Q: What is the starting design, and how does it sit on its target?

A: The target is an acyltransferase from Bacteroidota: MGLFITGQNIEIGNNVVVNRKVYLDGRIGITIKNNISISPEVYIVSMEHDPNDPMFATRGGVVTIDDNVWIGARAMILPGVHIGEGAVVAASAVVTKDVEPYQIVAGVPARPIGNRSRRVDYRCTYFPWFDTDIQR

The binder is an antibody Fv: VH: EVQLVESGGGLVQPGGSLRLSCAASGFTDDDYYMHWVRQAPGKGLEWVAKIATYADITYYADSVKGRFTISADTSKNTAYLQMNSLRAEDTAVYYCSRRDYSYGYYNVAYWGQGTLVTVSS VL: DIQMTQSPSSLSASVGDRVTITCRASQDISLWLAWYQQKPGKAPKLLIYSAILLLSGVPSRFSGSRSGTDFTLTISSLQPEDFATYYCQQKYSLYHYTFGQGTKVEIK

Numbering is sequential along each chain, not by an antibody scheme. All structures and outcomes here are computed, and none has been checked by experiment. The heavy chain surrounds the target's charged loop at Lys97, Asp98 and Glu100, while the light chain covers target Thr31, Val62, Thr64 and His82.

Q: Summarise the predicted binding consequence of heavy-chain Tyr106→Val.

A: Essentially unaltered binding. In CDR-H3, tyrosine rests against target Arg59 and Pro79, whereas valine only grazes Thr96. That packing seems to contribute little, and the starting design remains the current lead.

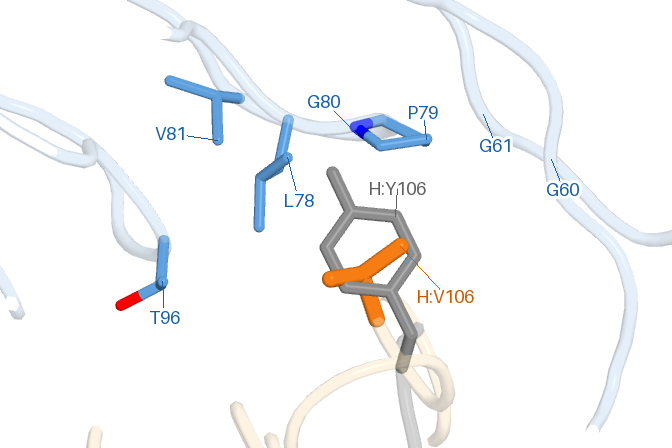
Heavy-chain Tyr106→Val near target Pro79 and Thr96, with the old side chain gray, the new one orange and target residues blue. Throughout, dashed lines are the polar contacts of just the one model drawn; a bond that most other predictions lack is treated as absent in the text.

Q: What affinity change is expected from light-chain Leu53→Val with Leu94→Glu?

A: A large predicted decrease. Leu53 contacts target Ile28 and Gly60, and Leu94 contacts His82 and Pro101. The candidate has no reliable pose. Glutamate may clash in charge with nearby target acids, but neither substitution can be blamed individually.

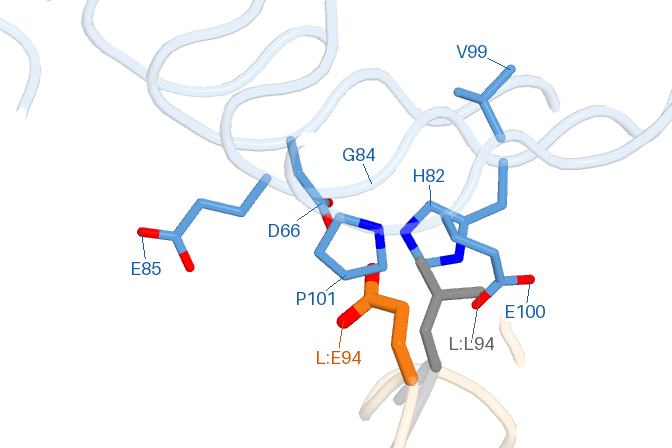
Light-chain Leu94→Glu near target His82, Glu85 and Pro101.

Q: Assume light-chain Trp32→Asn is introduced. Is binding predicted to drop?

A: No, it's predicted to rise. This CDR-L1 tryptophan spreads over target Val62, Thr64 and Gly80 to His82. Asparagine gives up that packing but keeps the hydrogen bond to Thr64. A compact polar group may let the antibody settle better, though the mixed contact changes elsewhere don't establish this. The candidate becomes the current lead.

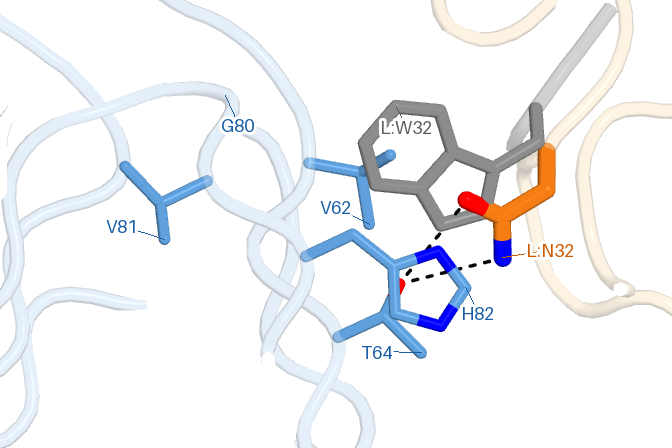
Light-chain Trp32→Asn near target Val62, Thr64 and His82.

Q: Is heavy-chain Asp31→Gln likely to harm binding?

A: No, it's likely neutral. This CDR-H1 position trades a salt bridge to target Arg111 for packing and a backbone hydrogen bond with Lys97, plausibly an even exchange. Aspartate stays.

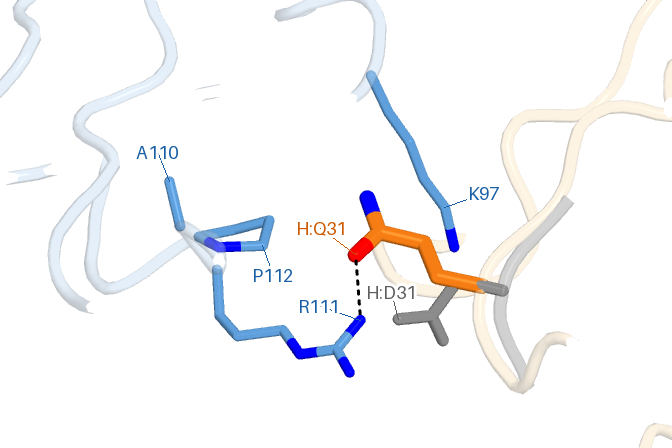
Heavy-chain Asp31→Gln near target Lys97 and Arg111.

Q: Does light-chain Ser30→His enhance predicted binding?

A: Yes, it does. Histidine preserves serine's hydrogen bond and packing with target Thr31 and also reaches Glu11, while light-chain Leu31 gains contact with target Asn9. The ring probably helps by adding surface while remaining polar. His30 joins the current lead.

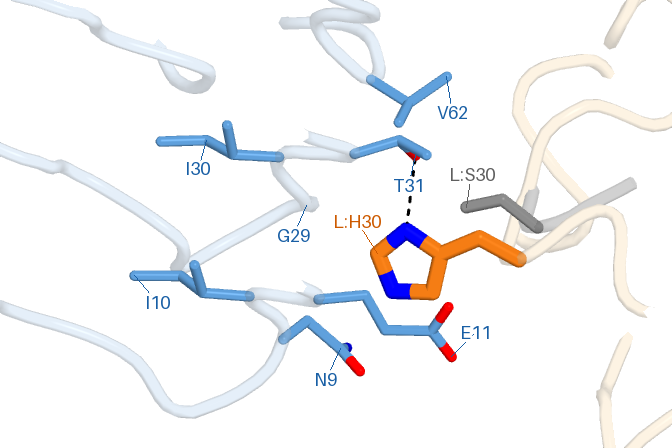
Light-chain Ser30→His near target Asn9, Glu11 and Thr31.

Q: Summarise the modelled effect of heavy-chain Tyr54→Val.

A: Reduced binding. Both residues touch target Pro112 from CDR-H2, but valine cannot make tyrosine's hydrogen bond to the Asp98 backbone. That loss may explain the decline, and tyrosine is retained.

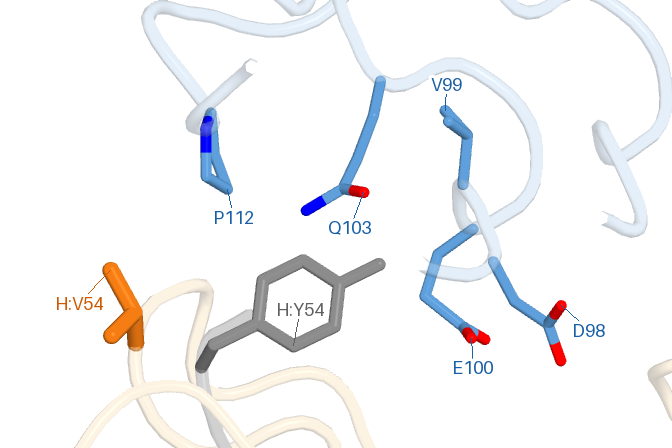
Heavy-chain Tyr54→Val near target Asp98 and Pro112.

Q: What is the expected affinity change for light-chain His30→Ala?

A: A decrease. Alanine still touches target Thr31 but loses the hydrogen bond and the reach to Glu11. Light-chain Asn32 also loses its bond to Thr31. Histidine stays, apparently offering both useful size and polarity.

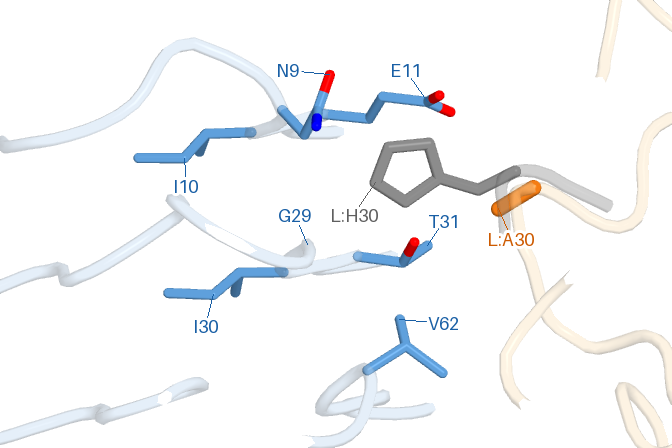
Light-chain His30→Ala near target Glu11 and Thr31.

Q: With light-chain Ser50→Leu, is binding predicted to drop?

A: Yes, sharply. This CDR-L2 serine sits against target Val62 and hydrogen-bonds to its backbone. Leucine yields no dependable pose, so crowding and loss of the hydroxyl are only possible explanations. Serine stays.

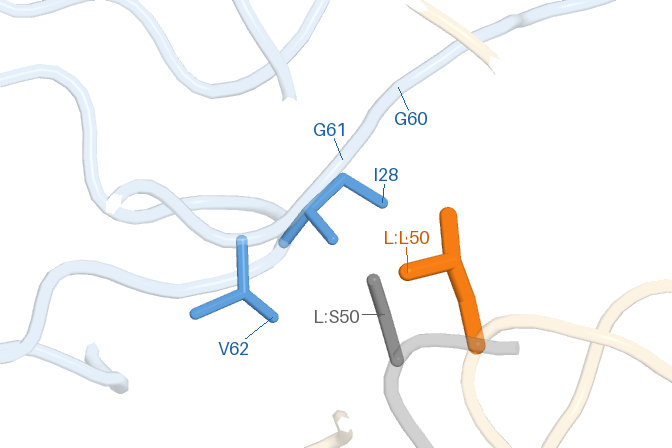
Light-chain Ser50→Leu near target Gly61 and Val62.

Q: Is heavy-chain Asp31→Glu likely to be harmful?

A: No, predicted binding holds level. In the current lead, aspartate forms salt bridges with target Lys97 and Arg111. Glutamate keeps both, though it loses the packing and backbone bond with Lys97. The position seems tolerant, and the lead is unchanged.

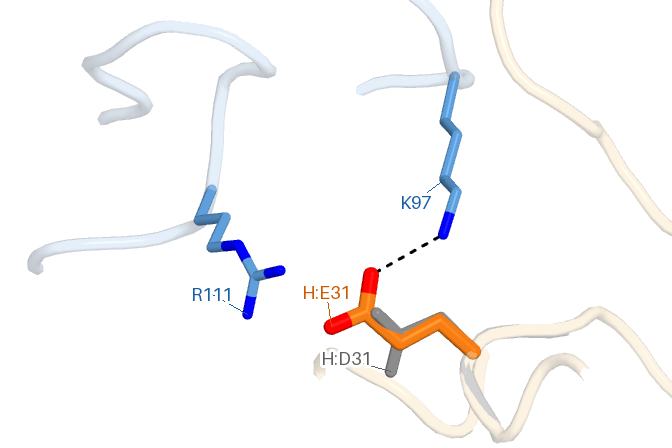
Heavy-chain Asp31→Glu near target Lys97 and Arg111.

Q: Does heavy-chain Tyr101→Lys with light-chain Leu94→Met enhance binding?

A: Yes, it is predicted to. Lysine gives up tyrosine's hydrogen bond to target Asp98, but lies against Lys97 and Asp98 and forms a salt bridge with Glu100, which heavy-chain Lys50 releases. Methionine extends leucine's contact with target His82 to Asp98 and Pro101. Positive charge and flexible packing both plausibly suit this acidic region, but their contributions can't be separated. Both enter the current lead.

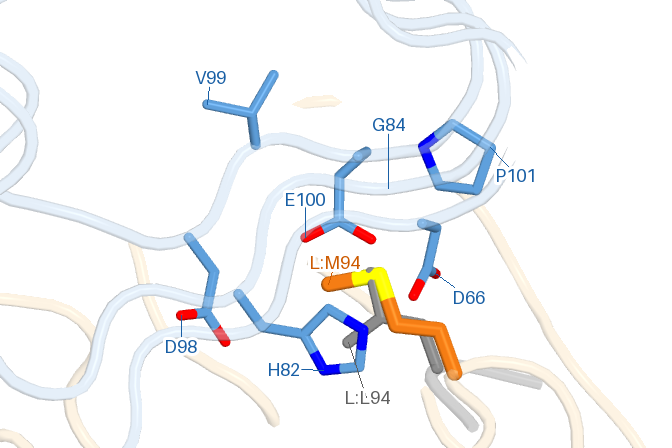
Light-chain Leu94→Met near target His82, Asp98 and Pro101.

Q: Summarise the predicted consequence of light-chain Ser50→Glu.

A: Reduced binding. Glutamate keeps the packing and backbone hydrogen bond with target Val62, but light-chain Tyr49 loses its bond to the target's Gly60 backbone. The longer side chain may disturb its neighbour, and it is not adopted.

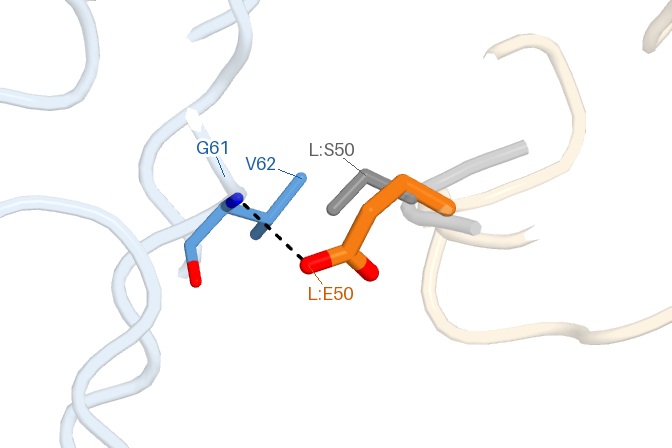
Light-chain Ser50→Glu near target Gly61 and Val62.

Q: What affinity change is expected for light-chain Ser50→Arg?

A: A large decrease in the model. Arginine touches target Val62 without the backbone hydrogen bond, and light-chain His30 loses its bond to target Thr31. Since nonpolar, acidic and basic replacements all fare worse, serine's small size probably matters. It stays.

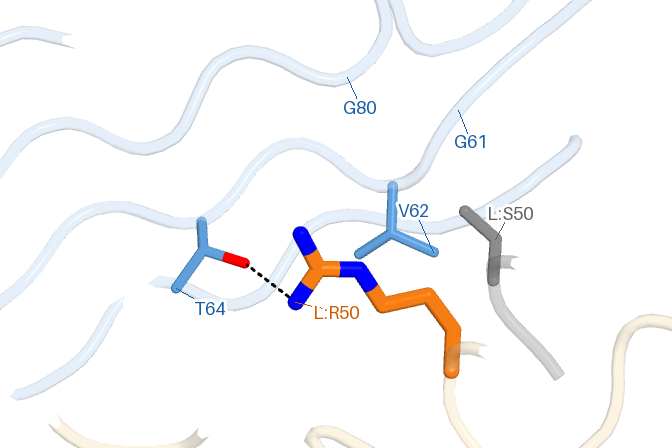
Light-chain Ser50→Arg near target Val62, Thr64 and Gly80.

Q: Assume light-chain Asn32→Tyr. Is binding predicted to drop?

A: Yes, steeply. Asparagine bridges target Thr31 and Thr64 with hydrogen bonds. Tyrosine bonds to Thr64 and adds packing there and on Val62, but abandons Thr31. Its bulk may unsettle the surrounding fit despite the added contact. Asparagine remains.

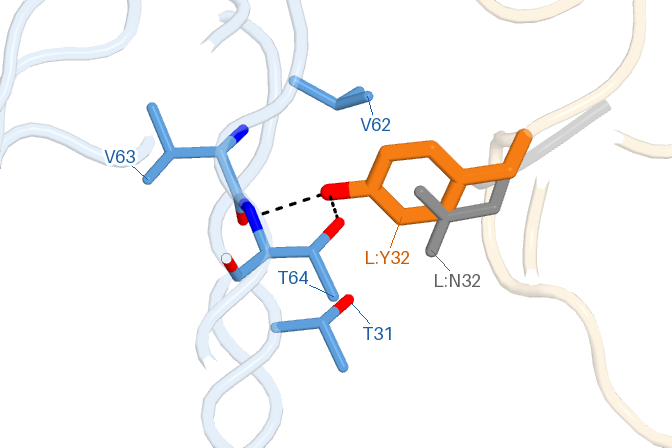
Light-chain Asn32→Tyr near target Thr31, Val62 and Thr64.

Q: Is heavy-chain Tyr59→Phe with Tyr106→Ala likely to harm binding?

A: No, it's likely neutral. Phenylalanine keeps the contact with target Pro101 but lacks the hydroxyl that bonds to Glu100. Alanine loses tyrosine's contact with target Gly80. Neither lost interaction appears essential, and the current lead stands.

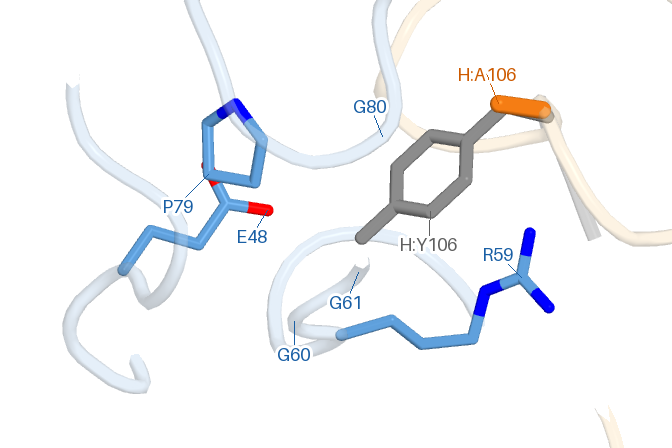
Heavy-chain Tyr106→Ala near target Pro79 and Gly80.

Q: Does heavy-chain Tyr106→Arg enhance predicted binding?

A: No, it is about the same. Arginine leaves target Gly80 and finds no lasting partner. Together with valine and alanine, this suggests a peripheral position. Tyrosine is kept.

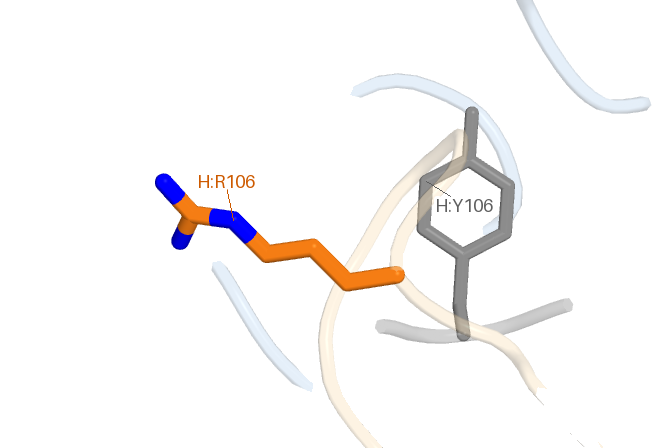
Heavy-chain Tyr106→Arg, with the old binder laid onto the new pose and no target residue close enough to draw.

Q: Summarise the computed effect of heavy-chain Lys50→Tyr.

A: Reduced binding. Lysine now only brushes target Glu100. Tyrosine hydrogen-bonds to it, but heavy-chain Tyr59 loses its own bond there, and light-chain Tyr95 loses one to target Glu85. Removing positive charge near an acid, or crowding the neighbours, may be the cost. Lysine stays.

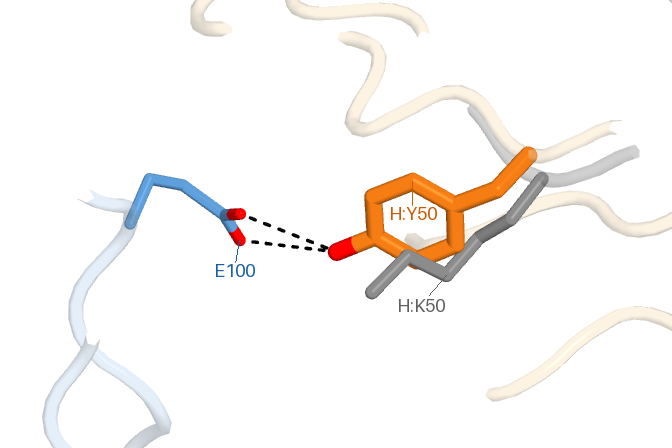
Heavy-chain Lys50→Tyr near target Glu100.

Q: What is the expected affinity change for heavy-chain Asp29→Ile with light-chain Asn32→Trp?

A: A large decrease. Asp29 scarcely reaches target Lys97, and isoleucine makes no stable contact. Tryptophan regains broad packing and bonds to target Thr64, but not Thr31. The earlier single substitutions at light-chain position 32 make tryptophan the likelier cause, although isoleucine may contribute. Neither is kept.

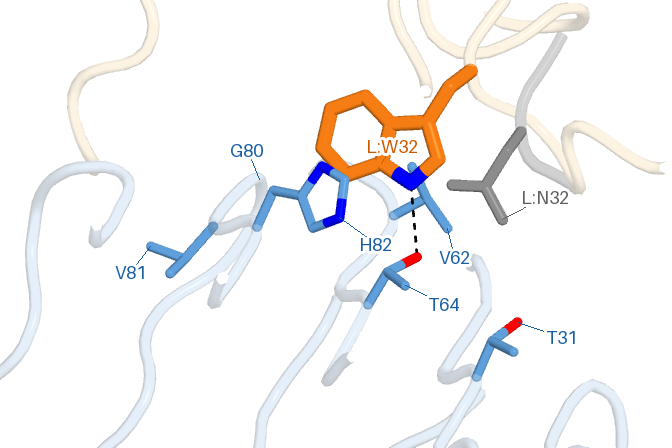
Light-chain Asn32→Trp near target Thr31, Thr64 and His82.

Q: Which design comes out best overall?

A: The one carrying light-chain Ser30→His, Trp32→Asn and Leu94→Met with heavy-chain Tyr101→Lys. It is predicted to bind far better than the starting design, with a confidently modelled interface.

Its sequence is: VH: EVQLVESGGGLVQPGGSLRLSCAASGFTDDDYYMHWVRQAPGKGLEWVAKIATYADITYYADSVKGRFTISADTSKNTAYLQMNSLRAEDTAVYYCSRRDKSYGYYNVAYWGQGTLVTVSS VL: DIQMTQSPSSLSASVGDRVTITCRASQDIHLNLAWYQQKPGKAPKLLIYSAILLLSGVPSRFSGSRSGTDFTLTISSLQPEDFATYYCQQKYSMYHYTFGQGTKVEIK

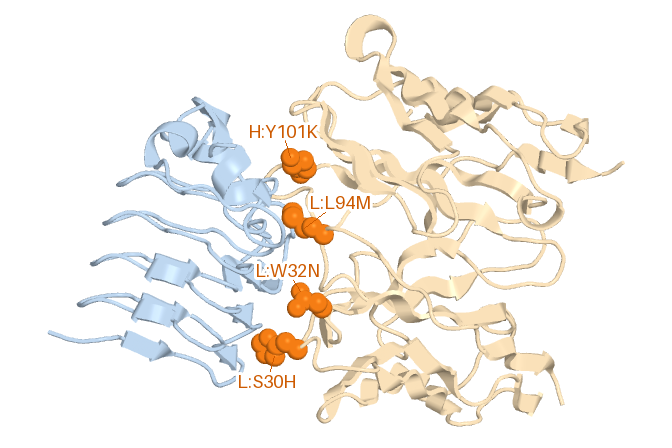
The whole final complex, with the target pale blue, the binder pale orange and the side chains that differ from the start as orange spheres.

Q: What does this target want from a binder?

A: On the light chain, the predictions favor hydrogen bonding to the target's threonines: histidine at 30 for Thr31, and compact asparagine at 32 for both Thr31 and Thr64. They also favor a small serine at light-chain 50, against the target's Val62 backbone.

Around target Asp98 and Glu100, they favor positive charge and hydrogen-bond donors, supplied by heavy-chain Tyr33, Lys50, Tyr54, Arg99 and Lys101, with light-chain Met94 covering target His82 and Pro101. The support for Lys101 and Met94 applies to the pair. Heavy-chain 106 is permissive, and heavy-chain 31 accepts aspartate, glutamate or glutamine.

The predictions argue against large aromatics at light-chain 32, longer side chains at light-chain 50, alanine at light-chain 30, valine at heavy-chain 54, tyrosine at heavy-chain 50 and, less certainly, an acid at light-chain 94.